Scientist: The target is an addiction module toxin of the RelE/StbE family: MRIVAKRTLLDFIERHAQSEQPLLAWHMEASKANWKTPQNIKDQYASASFVGRNRVVFNIKGNDFRLIVAVAYQVGVVYVKFVGTHAEYDKVDAATVEME

The starting binder is a nanobody, numbered sequentially along its chain: QVQLVESGGGLVQPGGSLRLSCVASGFTFSKDRMQIHGWFRQAPGKEREGLSRIYETLDGLTSYSDSVKGRFTISRDNAKNTVYLQMNSLKPEDTAVYYCARKDISIRSSEYKDYWGQGTQVTVSS

In silico complex, binder last:
């Protein structure tokens, strides 16, 4: 998949150093992946949650971090919409949050 | 065996420039590993300070500490397996031993290994 908004990940990593390794691991795995259906993601990330038509919530480093993406399956693109701590995630609507 | 070798250090006047190089050898490319390159420095009696990083897995995005942002630039030449630090507008407080580092992160196990060079001295003095 082609990952859009890599700066959002880097900005979070700069604020949360313990997120560096697990977020970069996710980014590398997603970049190599060919996700054509939600089941492809679920097979790779059993704890992934699906929201709306095209949004996925990943658990990063167990319950420490949440990553919300929108997946454009037909064009092979993943848009990062949110990355945060579990507490920050509890304050957003996963279906509608947009990165700034 | 993985090795990192810094070069390009020396004595320079305030306001001057230096370009540091870090040549990496003994690395085996693996599609299952991520690579982050960085520059650090340590002045006598002080803790090691991170200056800049370049993230291979983030398509070469860079980050800088506030102390060097706008003055220092990290870059790489993959054909030469070399990472550079261009240092401009040097100040006496930039005097330190400069280290290059590389972090390799395994995708499959989330394990990582840090590699460090031996350091190169930079002295900024009139």
């Amino acid at each position: 998949m082609r990952i859009v908004a890599k700066r959002t990940l880097l900005d979070f990593i700069e604020r949360h150093a313990q997120s560096e390794q697990p977020l970069l691991a996710w980014h590398m795995e997603a970049s190599k992946a060919n996700w054509k259906t939600p089941q492809n993601i679920k097979d790779q990330y059993a704890s992934a949650s699906f929201v709306g038509r095209n949004r996925v919530v990943f658990n990063i480093k167990g319950n420490d971090f949440r990553l919300i993406v929108a997946v454009a399956y037909q064009v092979g693109v993943v848009y990062v919409k949110f990355v945060g701590t579990h507490a920050e995630y509890d304050k957003v609507d996963a279906a509608t949050v947009e990165m700034e | 065996q993985v090795q990192l070798v810094e070069s390009g250090g020396g004595l320079v006047q305030p306001g001057g420039s230096l370009r540091l190089s870090c040549v990496a050898s003994g690395f085996t490319f693996s599609k299952d590993r991520m690579q982050i390159h960085g520059w650090f420095r340590q002045a006598p009696g002080k803790e090691r300070e991170g200056l800049s990083r370049i993230y291979e897995t983030l398509d070469g995005l860079t980050s800088y500490s506030d102390s060097v942002k706008g003055r220092f630039t990290i870059s790489r030449d993959n054909a030469k397996n070399t990472v550079y630090l261009q240092m401009n507008s040097l100040k006496p407080e930039d005097t330190a031993v400069y280290y290059c580092a590389r972090k390799d992160i395994s995708i499959r196990s989330s394990e990582y290994k840090d590699y460090w060079g031996q350091g190169t001295q930079v002295t900024v003095s009139s």

Colleague: Every structure and binding effect we discuss is predicted by computation rather than measured.

Scientist: In the first round, would the binder bind better or worse after T62Q?

Colleague: Neither, it is predicted to be similar. Binder Thr62, in CDR2, only grazes target Leu10, and glutamine merely brushes target Arg7 and Leu10. The starting design remains the template, the best so far, on which each change is made.

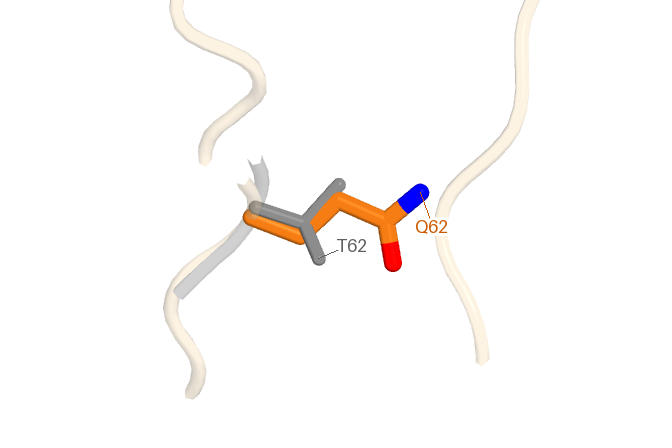
Close-up of T62Q, with the old side chain gray and the new one orange; target residues, blue when shown, are too distant to be drawn here. Here and below, any dashes link polar atoms that lie close in one sampled model; the text goes by what most predictions agree on, which may be fewer bonds.

Scientist: What's the binding verdict on R53Q?

Colleague: Unfavorable: weaker predicted binding. Binder Arg53, in CDR2, forms a salt bridge with Glu20 on a target helix. With glutamine, the binder has no reliable placement. Glutamine can hydrogen bond but has no charge, so losing the attraction to the glutamate is the likely cost.

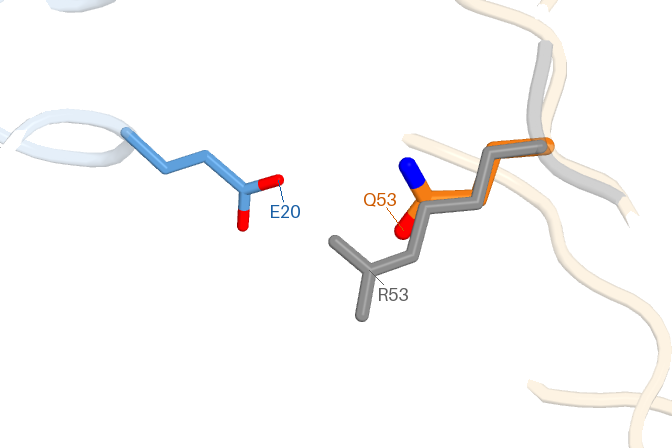
R53Q beside target Glu20, with the variant laid onto the earlier design's pose.

Scientist: Consider L58T. Does it raise, lower or preserve binding?

Colleague: Lowers it, the prediction says. Binder Leu58, in CDR2, nestles against target Lys6, Leu10, Leu24 and His27, while the variant's position is uncertain. Threonine is shorter and more polar, and probably cannot cover those leucines as well.

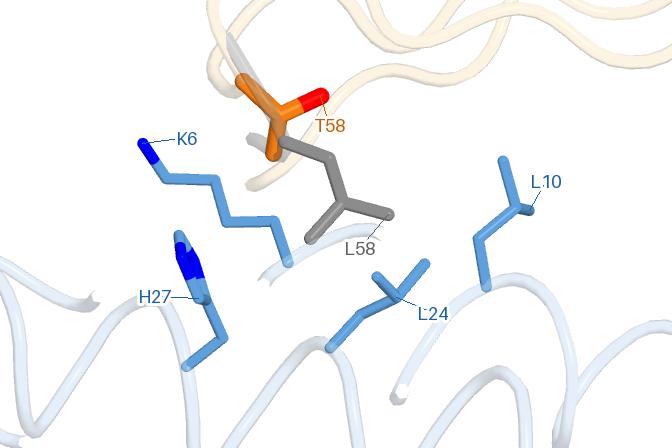
L58T laid onto the earlier pose, with target Lys6, Leu10, Leu24 and His27.

Scientist: With Y55K, would you call the result a stronger or weaker binder?

Colleague: Weaker, as modelled. Binder Tyr55, in CDR2, lies against target Leu10, Glu20 and Leu24 and hydrogen bonds to that glutamate. The lysine variant finds no convincing fit. Lysine could in principle pair with a glutamate, but that apparently cannot replace a broad ring over a nonpolar surface.

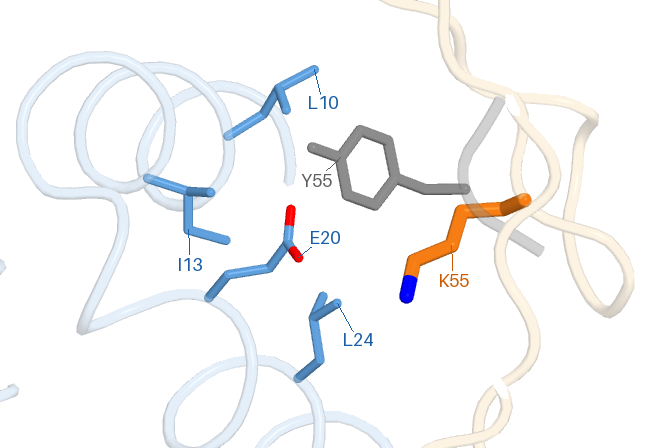
Y55K laid onto the earlier pose, with target Leu10, Ile13, Glu20 and Leu24.

Scientist: In your opinion, how does the S110Y variant bind compared with the template?

Colleague: Comparably, by prediction. Binder Ser110, in CDR3, just reaches target Gln21. The tyrosine variant makes a backbone hydrogen bond to it, but neither that bond nor the ring brings a clear benefit, so serine stays.

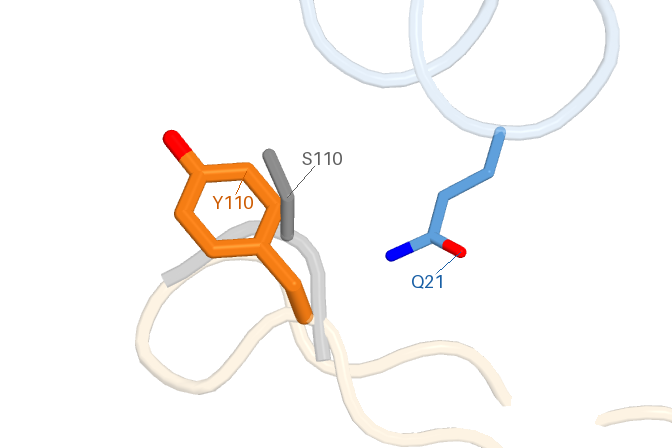
S110Y beside target Gln21.

Scientist: What does D59S do to the strength of the complex?

Colleague: Nothing notable is predicted. Binder Asp59, in CDR2, has only slight contact with target Lys6, and serine hydrogen bonds to it. The new bond may simply offset the loss of a negative charge near the lysine. The template keeps aspartate.

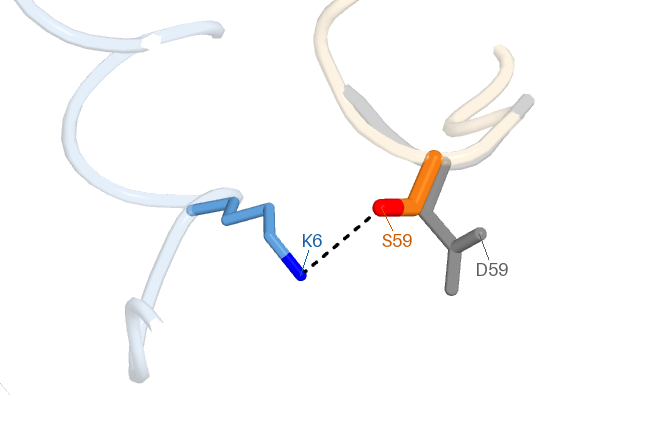
D59S beside target Lys6.

Scientist: Would the binder bind better or worse after D59Y?

Colleague: Worse, according to the prediction. The light contact with target Lys6 gives way to a complex with no dependable arrangement. Since serine is tolerated here, lost charge alone is an unlikely cause; more probably the ring is too bulky.

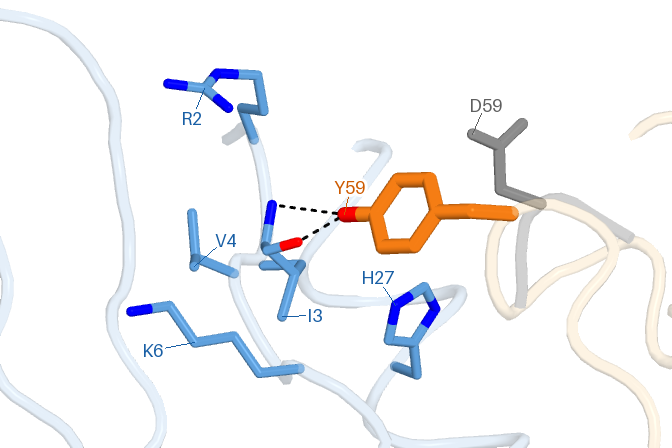
D59Y with target Arg2, Ile3, Val4, Lys6 and His27.

Scientist: What's the verdict on K103N?

Colleague: Unfavorable: binding is expected to weaken. Binder Lys103, in CDR3, makes a salt bridge with target Glu20, and the asparagine variant cannot be placed with confidence. As with R53Q, a shorter, neutral side chain replaces a positive one, suggesting that this glutamate favors positive charge within reach.

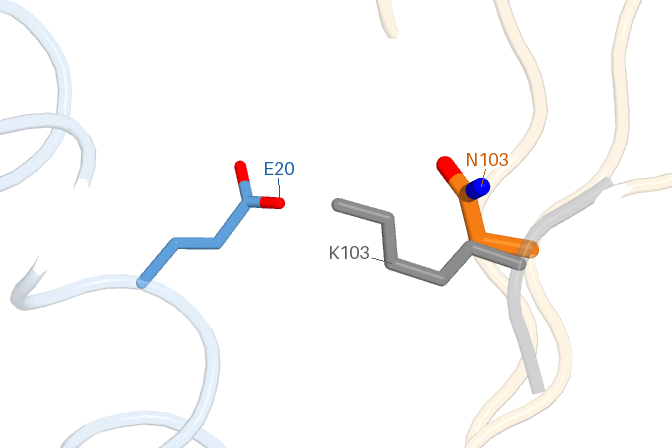
K103N beside target Glu20.

Scientist: Take I105D. Does it raise, lower or preserve binding?

Colleague: It lowers predicted binding. Binder Ile105, in CDR3, rests against target Gln21, whereas the variant has no settled position. Aspartate removes nonpolar surface and brings a negative charge near target Glu20, and either could hurt.

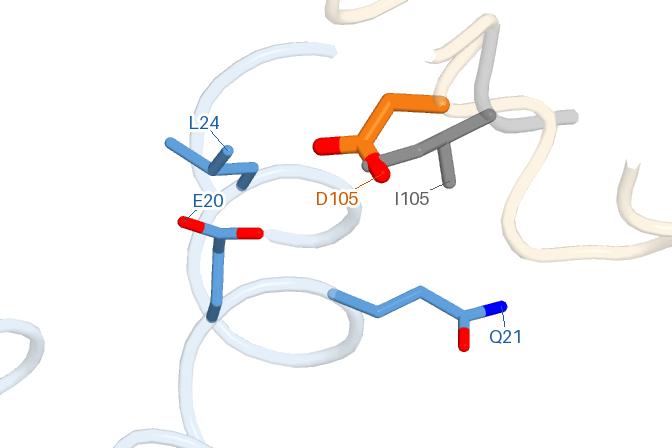
I105D laid onto the earlier pose, with target Glu20, Gln21 and Leu24.

Scientist: Would D32W make a stronger or weaker binder?

Colleague: Neither; computed binding is comparable. Binder Asp32, in CDR1, has a salt bridge with the target's Lys32, which tryptophan only skims. That bridge seems dispensable, unlike those to target Glu20, but the change offers no gain and is dropped.

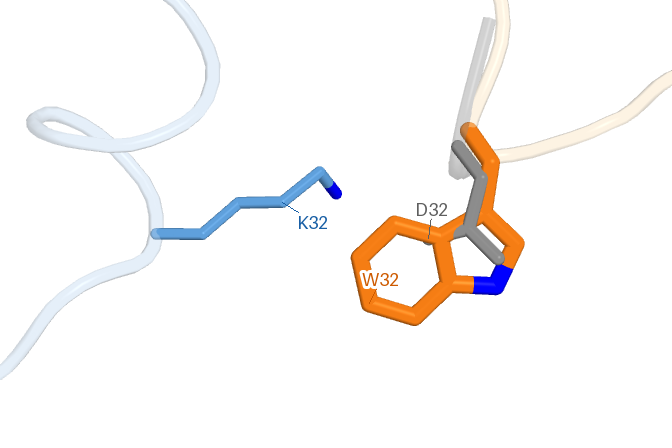
D32W beside target Lys32.

Scientist: How do you think the I36R variant compares with the template?

Colleague: It is expected to bind about as well. Binder Ile36, in CDR1, sits against target Glu20 and Leu24. Arginine trades that packing for a salt bridge with the glutamate, apparently an even exchange. The template is still the starting design.

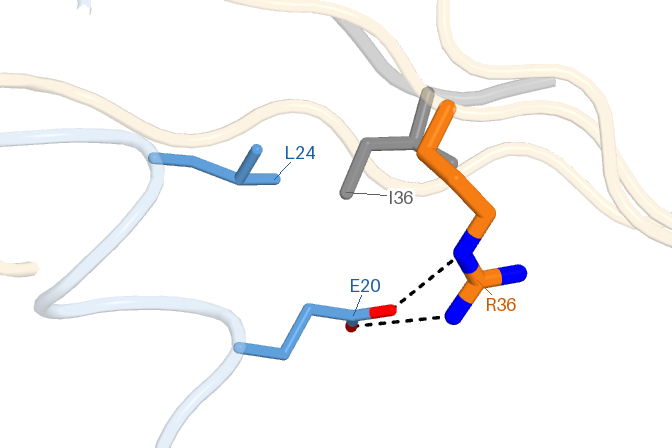
I36R with target Glu20 and Leu24.

Scientist: What does T62V do to the strength of the complex?

Colleague: Nothing notable, as modelled, so it is not kept. Binder Thr62's faint contact with target Leu10 is replaced by a backbone hydrogen bond to target Arg7. With both valine and glutamine tolerated, this side chain seems to matter little.

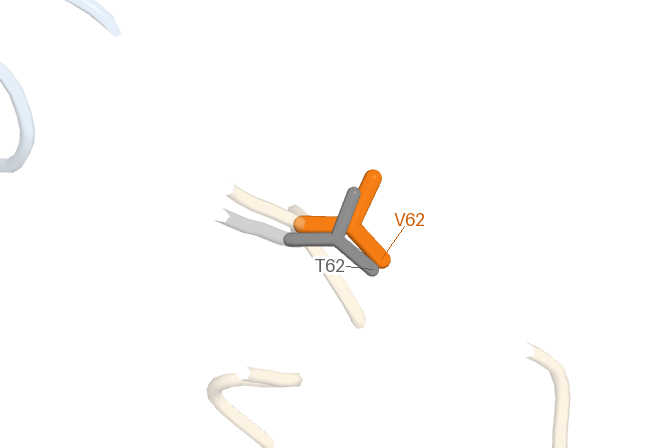
T62V, with no target residue close enough to be drawn.

Scientist: Would binding be better or worse after E111D?

Colleague: Better, the prediction says. Neither glutamate nor aspartate at this CDR3 position holds a steady contact with the target, but binder Ser106 and Ser109 gain backbone hydrogen bonds to target Gln21. Shortening the side chain while keeping its charge may let the loop settle against the helix. This variant becomes the template.

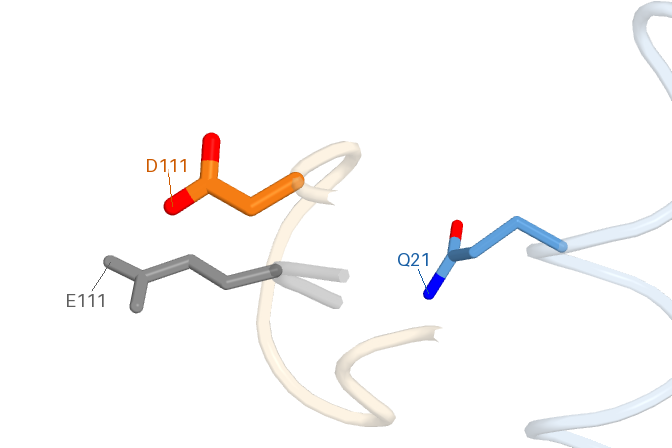
E111D with target Gln21.

Scientist: What's the binding verdict on R108H?

Colleague: Favorable: stronger predicted binding. Binder Arg108, in CDR3, only brushes target Gln21, and histidine does the same. Histidine is shorter and mostly uncharged, but the contacts don't explain the gain. R108H joins E111D in the template.

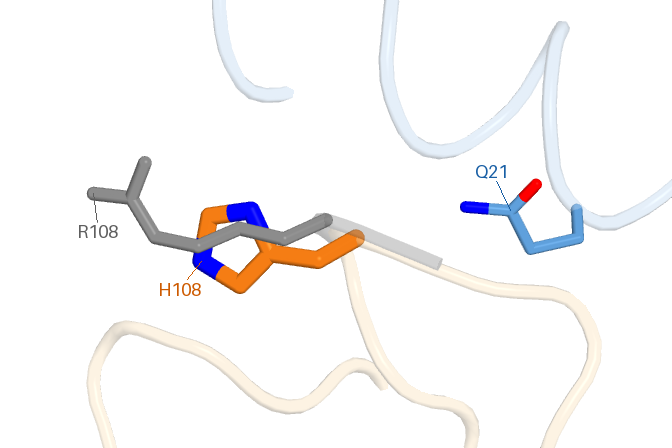
R108H beside target Gln21.

Scientist: Consider L61G. Does it raise, lower or preserve binding?

Colleague: It lowers predicted binding sharply. Binder Leu61, in CDR2, presses against target Lys6, Arg7 and Leu10, and with glycine no trustworthy complex emerges. Leucine suits both another leucine and the nonpolar stems of lysine and arginine. Glycine removes that surface and may also loosen the loop, so leucine stays.

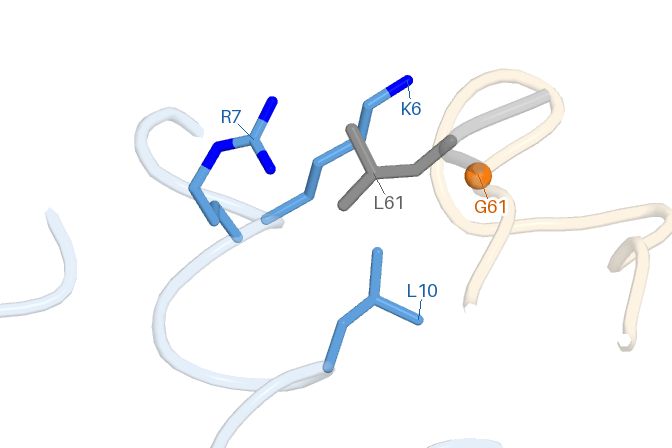
L61G with target Lys6, Arg7 and Leu10.

Scientist: With T57P, would you call the binder stronger or weaker?

Colleague: Stronger, as computed, and the change enters the template. Like threonine, proline at this CDR2 position lies against target Leu24 and Met28, with a backbone hydrogen bond to target His27. Its nonpolar ring may suit that patch and stiffen the loop.

Elsewhere, binder Asp32 gains a salt bridge with target Lys32, while binder Leu58 and Ile105 pick up target Lys6 and Leu24, respectively. Binder Met34 loses its packing with target Leu24 and Ala25, and binder Ser63 its hydrogen bond to target Glu14.

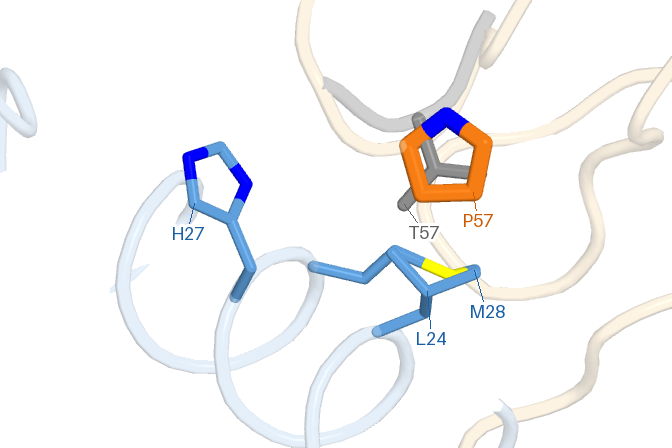
T57P with target Leu24, His27 and Met28.

Scientist: What is your opinion of the S109G variant against that template?

Colleague: Predicted binding is comparable. Binder Ser109, in CDR3, has a backbone hydrogen bond to target Gln21, which fades to a glancing contact with glycine. That bond alone therefore seems unlikely to account for the benefit of E111D. The template keeps serine.

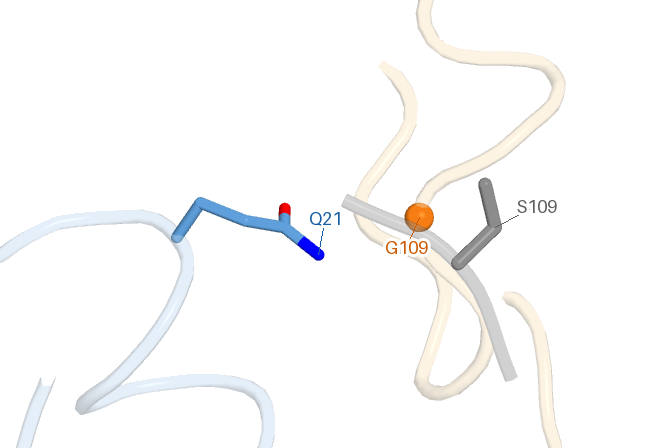
S109G beside target Gln21.

Scientist: What does K113T do to the strength of the complex?

Colleague: Strengthens it, by prediction, so it is carried forward. Neither lysine nor threonine at this CDR3 position steadily touches the target. Binder Met34 regains target Leu24 and Ala25, and binder Ser63 its bond to target Glu14, while the contacts that binder Asp32, Leu58 and Ile105 gained with T57P disappear. The same contacts shift in opposite directions in two favorable rounds, so they explain neither well.

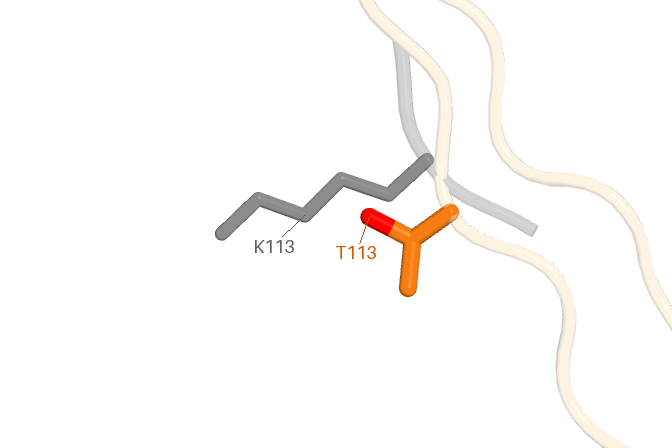
K113T, with no target residue close enough to be drawn.

Scientist: Would the binder bind better or worse after S110D?

Colleague: Neither, it is expected to be similar. Aspartate, like binder Ser110, hardly reaches target Gln21. This position accepts a charge here and a ring earlier, as might be expected at the edge of an interface. The template is unchanged.

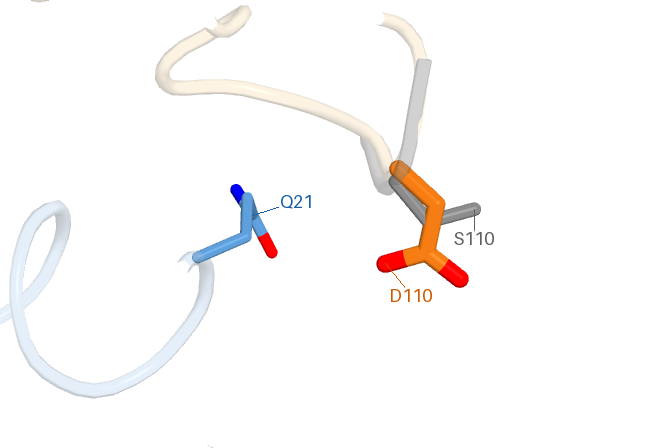
S110D beside target Gln21.

Scientist: Which design is best overall?

Colleague: The one carrying T57P+R108H+E111D+K113T: QVQLVESGGGLVQPGGSLRLSCVASGFTFSKDRMQIHGWFRQAPGKEREGLSRIYEPLDGLTSYSDSVKGRFTISRDNAKNTVYLQMNSLKPEDTAVYYCARKDISIHSSDYTDYWGQGTQVTVSS

It is predicted to bind far better than the starting design, with moderate confidence in the modelled interface.

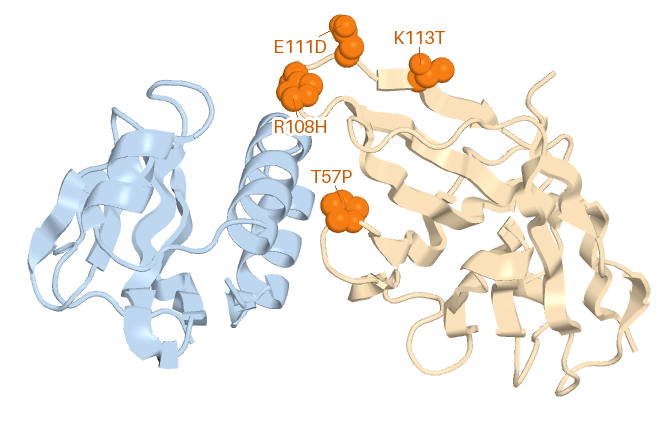
The whole final complex, with the target pale blue, the binder pale orange and the side chains that differ from the start as orange spheres.

Scientist: So what does this target want from a binder?

Colleague: The predictions favor nonpolar cover for its helices around target Leu10, Leu24 and Met28. The binder supplies an aromatic Tyr55, a rigid Pro57, and Leu58 and Leu61 in CDR2, with Met34 and Ile36 alongside. They also favor positive charge near target Glu20. Binder Lys103 retains its salt bridge, and Arg53 matters in the starting design, although its bridge is not among the final contacts.

Around target Gln21, the favored arrangement is a nonpolar binder Ile105 with backbone hydrogen bonds from CDR3. Binder His108, Asp111 and Thr113 each help with little or no direct contact, so loop positions outside the main interface deserve attention.

The predictions argue against shrinking binder Leu58 or Leu61, trading the Tyr55 ring for lysine, neutralizing Arg53 or Lys103, making Ile105 acidic, or putting a bulky ring in place of Asp59. A new hydrogen bond or salt bridge alone is no promise of stronger predicted binding.